# Nanobody swaps against a Nisaea STAS domain-containing protein

The target was a STAS domain-containing protein from Nisaea.

Target sequence: MTGHMLNIEIVDGILRIEVAGSLDAETAFHLDQQINARYPDATEGIVLNLNHTEFMDSAGVGFVVRLRERAKRASNSFEIIRVGGQPRRLLEQIGGISILELKGNEGDIANA

Starting nanobody, numbered sequentially along the chain: EVQLVESGGGLVQAGGSLRLSCVASGITLDFGFMAWYRQPPGNERDWVATIYDDKTASADSVKGRFTVSRDNAKNTLYLQMNSLEPEDTATYYCWDVVHYIWGQGTLVTVSS

Computed backbone of the complex, before any changes:
């Protein structure tokens, strides 16, 4: 079947998530399951790395929003890094880059 | 049960105004990522405007003419449409990104 990679780890209380391939309904479902199992250990914040994410749809946007709201409710940090390609274009098309006010997105997106 | 119900569509002359409403039940809209989309006859759905928390964004084609807003007391999302043009003719949908819920749509027809 289509290959994708989901990496989740905790480093210094930061939940680090990487999605290679597609961030869609299927991958979001699996990520939600894995995050729920690991989230109690995420005491400082969340970093979502989209460096190798080649595709994102509206279900993927929903996942990003849910993850940000989860961090906000816990008073944890939230950051998306390395967003480019189709996922960046989708977020731009729906006004998501500025409206989400994600740390590092506006200032750091051009550095990749 | 969670529902979004659009209303306020109709026939209007070019240059006119309409206000669309989207009433939510089964969820609250206080901080949700909500959007308006439109589907012109025979075409795909196009993004119109988005509201998240207290920030908004609009597509270039409607910027300055359409305003999205939310009334938390009424659990209602609005789209104020001014200076309507025939190319604004479409079925307008509200969309809850987080819960992946679409309304049934309300038809707007703008005549020359």
């Amino acid at each position: 079947m289509t290959g994708h990679m989901l990496n989740i780890e905790i480093v210094d209380g930061i939940l680090r998530i990487e999605v290679a391939g597609s961030l869609d309904a299927e991958t979001a479902f699996h990520l939600d399951q894995q995050i729920n199992a690991r989230y109690p250990d995420a005491t400082e914040g969340i970093v979502l790395n989209l460096n190798h994410t080649e595709f994102m749809d509206s279900a993927g946007v929903g996942f990003v929003v849910r993850l940000r709201e989860r961090a906000k409710r816990a008073s944890n940090s939230f950051e998306i890094i390395r967003v480019g390609g189709q996922p960046r274009r989708l977020l731009e098309q729906i006004g998501g880059i500025s409206i989400l006010e994600l740390k590092g997105n506006e200032g750091d997106i051009a550095n990749a | 049960e969670v529902q979004l119900v659009e209303s306020g569509g109709g026939l209007v002359q070019a240059g006119g105004s309409l206000r669309l409403s989207c009433v939510a039940s089964g969820i609250t809209l206080d901080f949700g990522f909500m959007a308006w989309y439109r589907q012109p006859p025979g075409n795909e759905r196009d993004w119109v405007a988005t509201i998240y928390d207290d920030k908004t964004a609009s597509a270039d084609s409607v910027k300055g003419r359409f305003t999205v807003s939310r009334d938390n007391a009424k659990n209602t999302l609005y789209l104020q449409m001014n200076s309507l043009e025939p190319e604004d003719t479409a079925t307008y949908y509200c969309w809850d990104v987080v819960h992946y819920i679409w309304g049934q749509g309300t038809l707007v027809t703008v005549s020359s």

All structures and changes in binding described here were predicted, not measured.

## Design 1

The starting binder, which had no reliable pose to read contacts from, received p.Phe33Met in CDR1, p.Tyr52Leu in CDR2 and p.Val98Gly in CDR3. The result ranked far higher, and all three swaps were kept.

Met33 packed against target Val65 and Leu100, Leu52 lay against target Arg68, Ile99 and Leu100, and the Gly98 backbone hydrogen-bonded to target Arg66. Smaller or more flexible residues probably let the loops settle onto the surface, though no single swap could be credited.

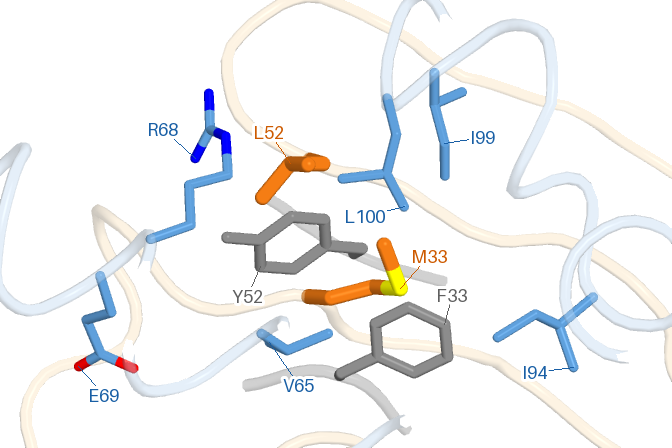
Swaps p.Tyr52Leu and p.Phe33Met, old side chains in gray and new in orange, with target residues including Val65, Arg68, Ile99 and Leu100 in blue. These views use one predicted model apiece and draw its polar contacts as dashes; some don't hold up in repeat predictions, and the text doesn't count them.

## Design 2

This design combined p.Phe31Trp, p.Ala57Asn and p.Tyr100Ser. Phe31 had rested on target Glu69, Lys72 and Arg73, and Ala57 on target Gly95 and Ile99. Tyr100 had covered target Ser58, Ala59 and Gly62, hydrogen-bonding to the backbone there. The predicted effect was strongly negative.

Trp31 retained only target Arg73, Ser100 merely grazed target Ser58, and binder Thr28 lost its hydrogen bond to target Arg73. A new bond from Asn57 to the target Gly95 backbone apparently could not repay these losses.

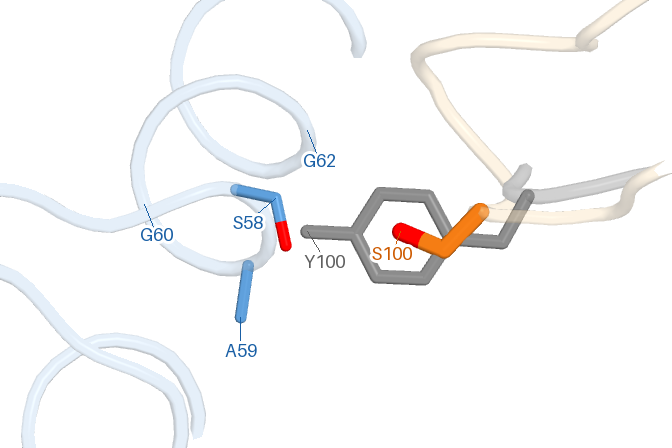
Swap p.Tyr100Ser beside target Ser58, Ala59 and Gly62.

## Design 3

The only swap was p.Gly32Ala, at a CDR1 glycine that had brushed target Glu69. It was predicted to be advantageous and was carried forward.

Ala32 touched the same glutamate just as lightly, so contacts did not explain the gain. Alanine restricts the backbone more than glycine and may have steadied the loop.

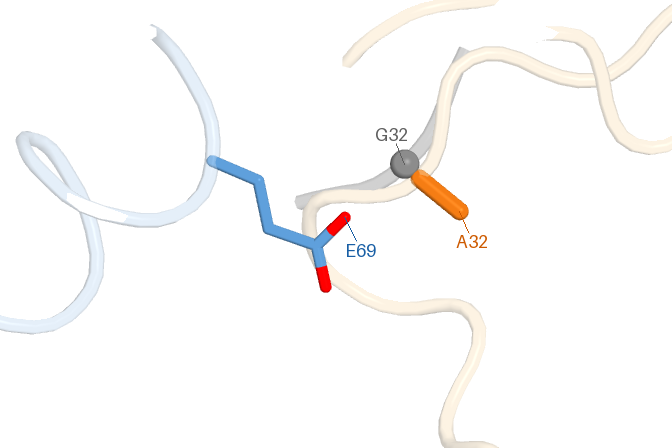
Swap p.Gly32Ala beside target Glu69.

## Design 4

The swaps were p.Asp30Met, p.Leu52Tyr and p.Tyr100Leu. Asp30 had formed a salt bridge with target Arg73, Leu52 had packed against target Arg68 and Ile99, and Tyr100 had hydrogen-bonded to target Ser58. The design ranked far below the best design so far.

Met30 found no stable partner and Leu100 lacked the hydrogen bond, while Tyr52 preserved its position's packing. Binder Asp53 gained a salt bridge to target Lys72, but binder Thr28 and Phe31 lost contacts, suggesting that a loosened CDR1 was part of the cost.

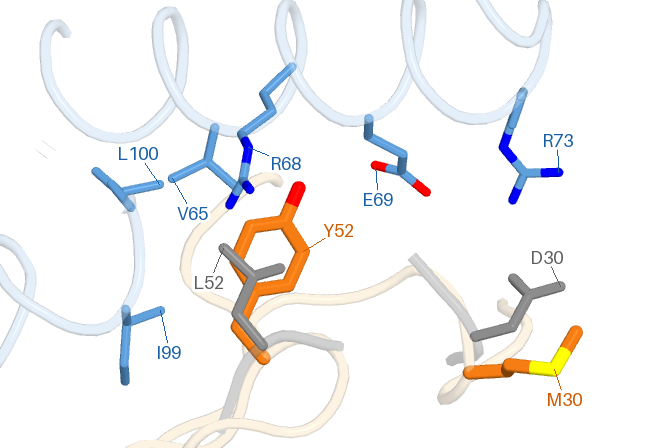
Swaps p.Leu52Tyr and p.Asp30Met with target Arg68, Arg73 and Ile99.

## Design 5

The swap p.Thr50Lys replaced a CDR2 threonine that had hydrogen-bonded to the target Ile94 backbone and leaned on target Ile99. It was predicted to be damaging.

Lys50 only skimmed target Ile94, Gly95 and Ile97, and the binder's framework residue Trp47 came away from target Gln93 and Ile94. A long, charged side chain probably fitted poorly where a short hydroxyl-bearing one had met the target loop.

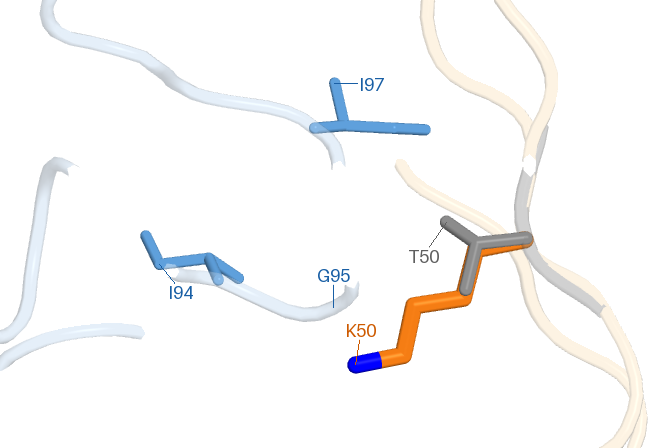
Swap p.Thr50Lys near target Ile94, Gly95 and Ile97, with the old binder laid onto the new pose.

## Design 6

Here p.Thr28Asn, p.Ala57Ile and p.Tyr100Met came together. Thr28 and Tyr100 had hydrogen-bonded to target Arg73 and Ser58, respectively, and Ala57 had sat against target Gly95 and Ile99. The set was predicted to be tolerated, ranking about level, and was not adopted.

Asn28 bonded to target Arg73 through its backbone, Ile57 kept alanine's partners, and Met100 packed against target Ala59. Similar contacts seemed to stand in for the old ones.

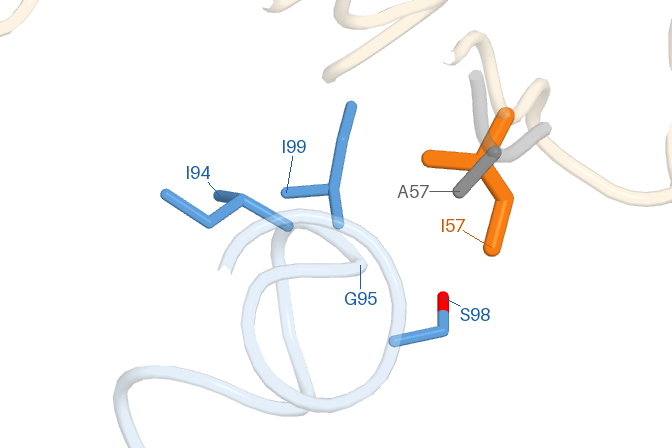
Swap p.Ala57Ile beside target Gly95 and Ile99.

## Design 7

This design carried p.Phe31Tyr, p.Thr50Ser and p.Gly98Arg. Phe31 had lain on target Lys72 and Arg73, Thr50 had engaged target Ile94 and Ile99, and the Gly98 backbone had bonded to target Arg66. It ranked lower.

Tyr31 kept the aromatic packing, while Ser50 kept the hydrogen bond but lost target Ile99. Arg98 added a salt bridge with target Glu69, yet sat close to target Arg73. Repulsion between the arginines, or the loss of threonine's methyl group, may have outweighed the added contacts.

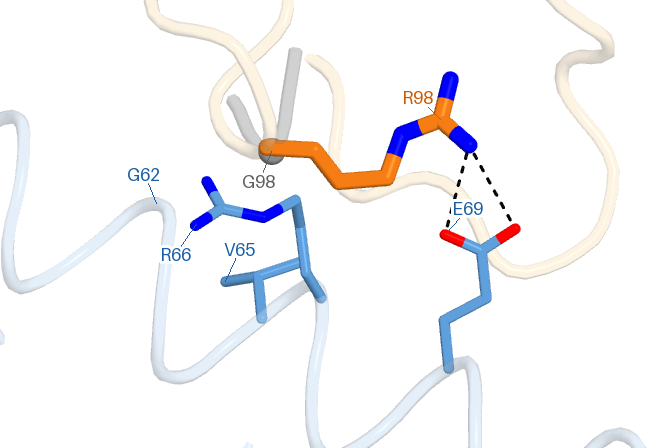
Swap p.Gly98Arg with target Val65, Arg66 and Glu69.

## Design 8

The swaps were p.Met33Gln, p.Leu52Gln and p.Lys55His. Met33 had packed against target Val65 and Ile94, and Leu52 against target Arg68 and Ile99, while Lys55 had formed a salt bridge with target Glu101. Together they were predicted to be severely damaging.

No dependable pose remained. Polar amides probably suited the target's hydrophobic patch poorly, although removing the lysine's charge could also have contributed.

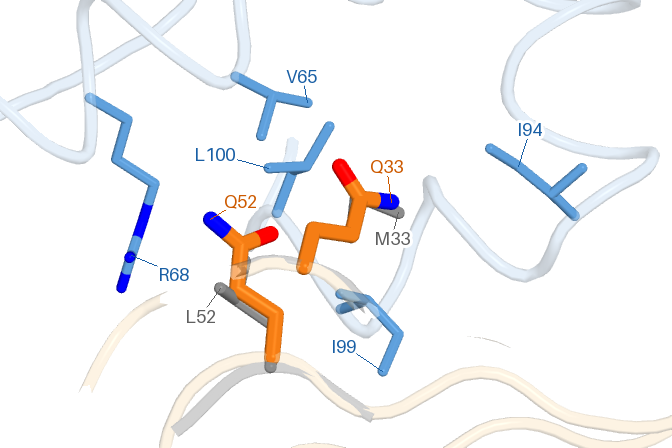
Swaps p.Met33Gln and p.Leu52Gln, laid onto the earlier pose, near target Val65, Arg68, Ile94 and Ile99.

## Design 9

This design joined p.Leu52Tyr, p.Gly98Ala and p.His99Asn. Leu52 had contacted target Arg68 and Ile99, Gly98 had bonded to target Arg66, and His99 had grazed target Arg66 and Glu69. It ranked much lower.

Tyr52 and Ala98 both added packing, while Asn99 made no lasting contact. Despite other gains, binder Thr28 and Asp30 lost their bonds to target Arg73, and binder Phe31 left target Lys72. As in design 4, the bulkier Tyr52 may have eased CDR1 off the helix, but neither design isolated it.

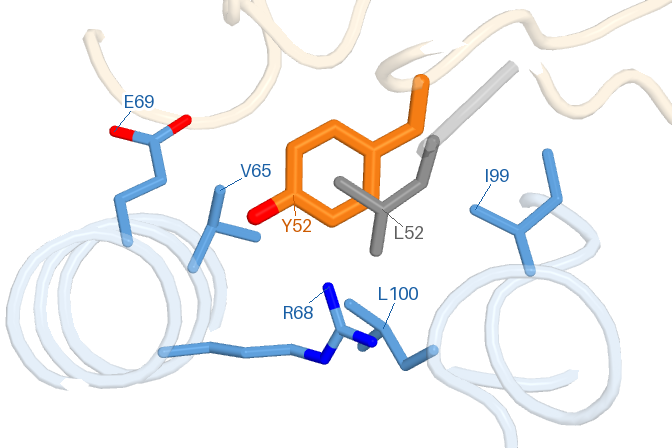
Swap p.Leu52Tyr among target Arg68, Glu69, Ile99 and Leu100.

## Design 10

The binder received p.Asp30Tyr, p.Ala32Pro and p.Gly98Arg. Asp30 had paired with target Arg73, Ala32 had lightly touched target Glu69, and Gly98 had bonded to target Arg66. The predicted effect was large and negative.

The binder could no longer be placed reliably. Removing a salt bridge, constraining CDR1 with proline and crowding the target helix with arginine were all plausible causes.

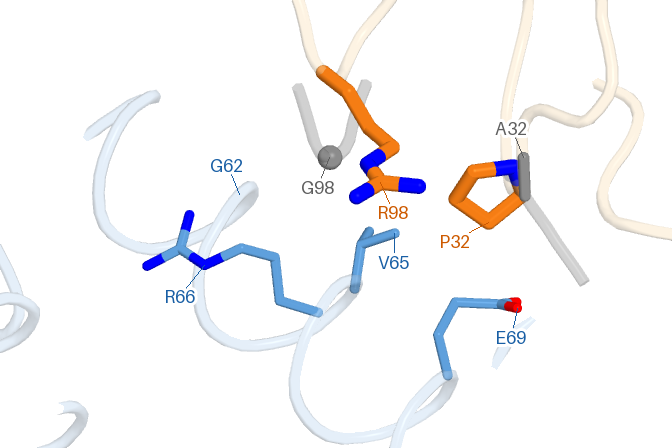
Swaps p.Gly98Arg and p.Ala32Pro with target Val65, Arg66 and Glu69.

## Design 11

The single swap p.Thr50Tyr replaced the threonine that had bonded to the target Ile94 backbone and touched target Ile99. The design ranked lower.

Tyr50 packed against target Ile94 without the hydrogen bond. Binder Trp47 lost target Gln93, and binder Lys55 lost its salt bridge to target Glu101. Together with design 5, this suggested little room for a large side chain here.

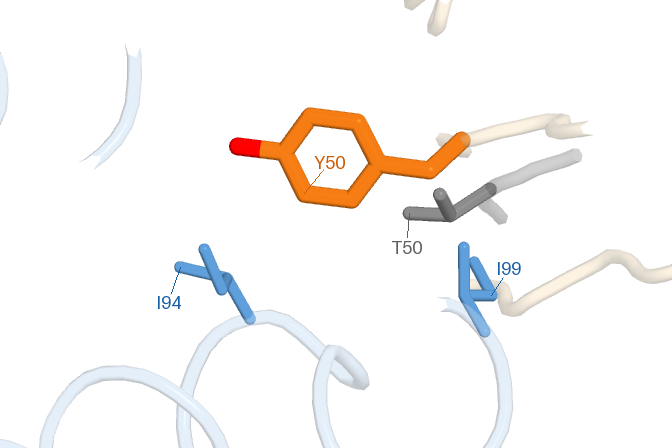
Swap p.Thr50Tyr beside target Ile94 and Ile99.

## Design 12

This design combined p.Phe31Asp, p.Asp53Glu and p.Ala57Ser. Phe31 had covered target Lys72 and Arg73, Asp53 had paired with target Arg68, and Ala57 had met target Gly95 and Ile99. The combination was predicted to be highly damaging.

Glu53 bridged both target Arg68 and Lys72, and Ser57 kept only target Gly95. Asp31 had no steady partner, and binder Thr28 and Asp30 both lost their bonds to target Arg73. Although that patch is positive, it seemed to favor a ring against its long side chains over another acid.

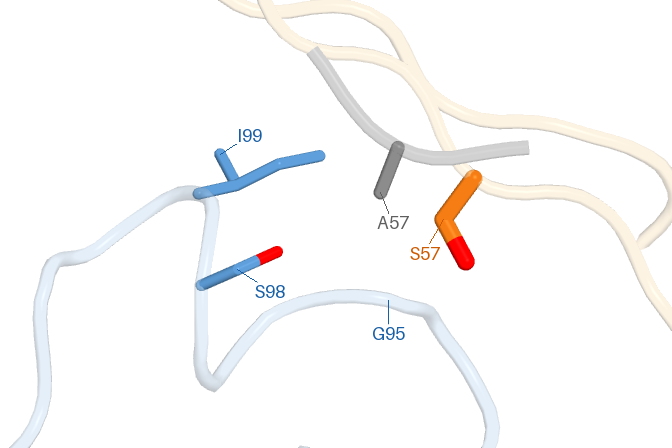
Swap p.Ala57Ser near target Gly95, Ser98 and Ile99.

## Design 13

The swaps p.Ile51Val, p.Val97Ser and p.His99Asp changed residues with only glancing contacts: Ile51 with target Ile99, Val97 with target Val61, Gly62 and Val65, and His99 with target Arg66 and Glu69. The design ranked far lower.

Val51 and Ser97 remained marginal, and Asp99 held no stable contact. The hydrogen bonds from binder Gly98 to target Arg66 and from binder Thr28 to target Arg73 disappeared. The replaced residues may have helped position the loops.

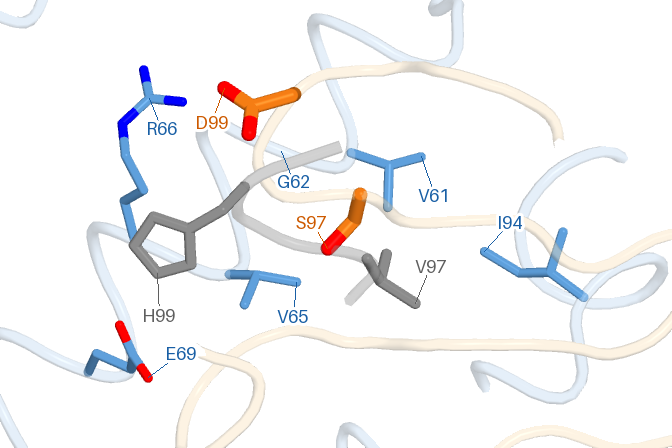
Swaps p.Val97Ser and p.His99Asp with target Val61, Val65, Arg66 and Glu69.

## Design 14

Here the swaps were p.Ile51Thr, p.Leu52Lys and p.Gly98Asn. Ile51 had brushed target Ile99, Leu52 had packed against target Arg68 and Ile99, and Gly98 had bonded to target Arg66. Their predicted effect was sharply negative.

No convincing pose emerged, so there were no contacts to interpret. Lys52 would have brought positive charge near target Arg68, one possible cause among the three changes.

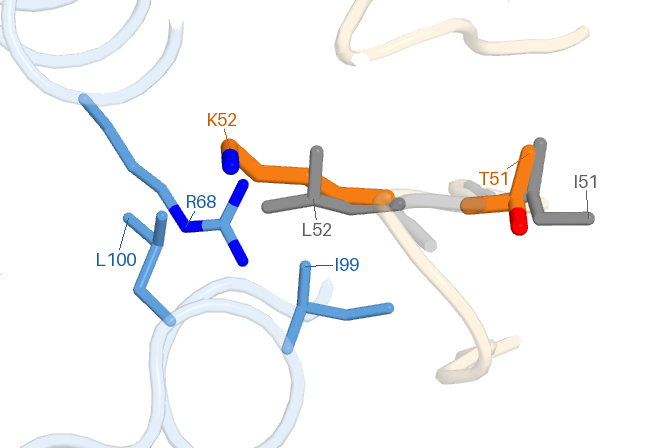
Swaps p.Leu52Lys and p.Ile51Thr, laid onto the earlier pose, near target Arg68, Ile99 and Leu100.

## Design 15

This design carried p.Asp30Leu, p.Phe31Tyr and p.Gly98Asp. Asp30 had paired with target Arg73, Phe31 had rested on target Lys72 and Arg73, and Gly98 had bonded to target Arg66. It ranked far below the best design so far.

The binder's placement became uncertain. Leu30 could not form a salt bridge, and Asp98 may have been crowded or repelled by target Glu69.

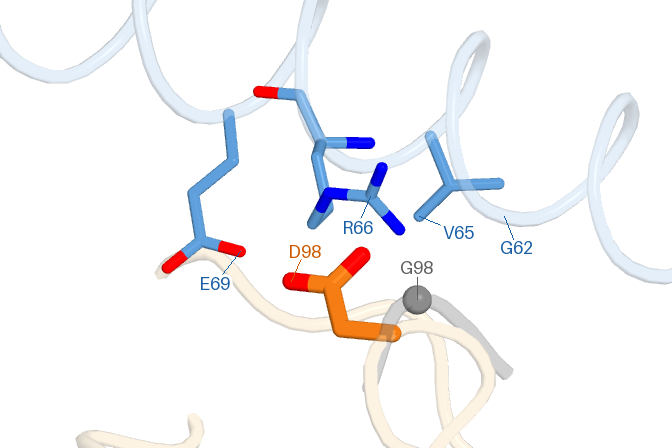
Swap p.Gly98Asp, laid onto the earlier pose, near target Val65, Arg66 and Glu69.

## Design 16

The binder received p.Thr56Ile, p.Ala57Gly and p.Tyr100His. Thr56 had grazed target Ile99, Ala57 had packed against target Gly95 and Ile99, and Tyr100 had hydrogen-bonded to target Ser58. The predicted effect was positive, and the swaps were kept.

The pose shifted. His100 packed against target Ser58 and bonded to its backbone, while Ile56 and Gly57 only skimmed the target loop around Ile97. Binder Met33 gained target Ile97, binder Thr50 moved its hydrogen bond to the target Gly95 backbone, and binder Trp47 left target Gln93 and Ile94. The gain may have come from this reseating, which could not be traced to one swap.

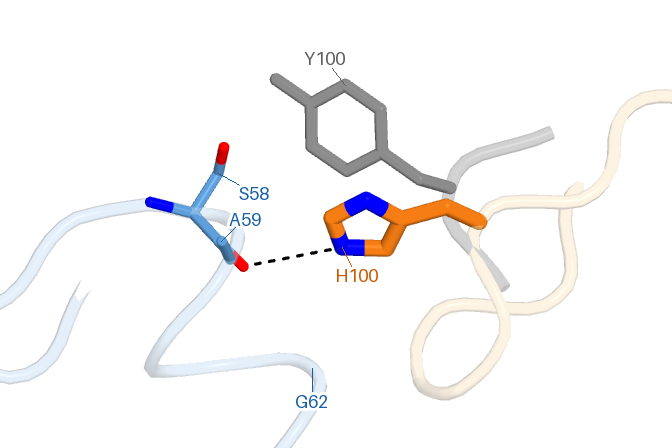
Swap p.Tyr100His beside target Ser58, Ala59 and Gly62.

## The best design overall

Design 16 was the best overall, ranking far higher than the start with a confidently predicted interface. It carried p.Gly32Ala, p.Phe33Met, p.Tyr52Leu, p.Thr56Ile, p.Ala57Gly, p.Val98Gly and p.Tyr100His.

Final sequence: EVQLVESGGGLVQAGGSLRLSCVASGITLDFAMMAWYRQPPGNERDWVATILDDKIGSADSVKGRFTVSRDNAKNTLYLQMNSLEPEDTATYYCWDVGHHIWGQGTLVTVSS

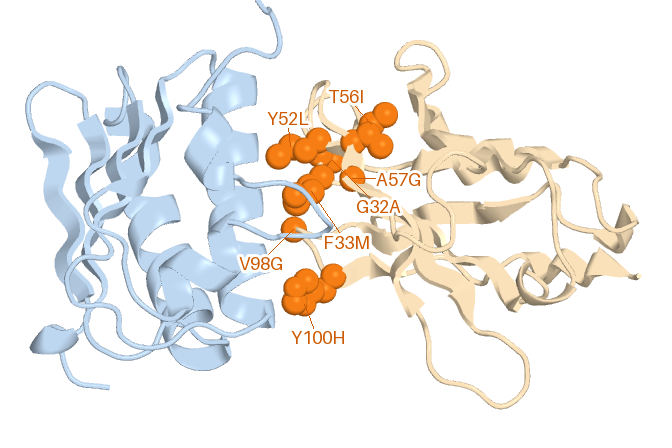
The whole final complex, target pale blue and binder pale orange, with side chains that differ from the start as orange spheres.

## What the predictions favored

At the center, the predictions favored medium-sized hydrophobic side chains: binder Met33 against target Val65, Ile94 and Ile97, and binder Leu52 against target Arg68 and Leu102. Nearby, binder Asp53 paired with target Arg68, and binder Lys55 lay on target Ile97 and Leu102. The target loop at Gly95 took packing from binder Trp47 and a hydrogen bond from the short binder Thr50.

In CDR1, they favored a hydrogen-bonding residue at 28, an acid at 30 and phenylalanine at 31, all gathered around target Arg73, with alanine over glycine at 32. In CDR3, they favored glycine at 98, its backbone bonded to target Arg66, with His99 alongside. Binder positions 57 and 100 accepted some variety.

The clearest thing to avoid was a large side chain at binder position 50, where lysine and tyrosine each ranked lower alone. Combined swaps also argued, less directly, against polar residues at 33 or 52, tyrosine at 52, anything larger than glycine at 98 and removal of the acid at 30. Extra contacts elsewhere never rescued a design that loosened CDR1's predicted hold on target Arg73.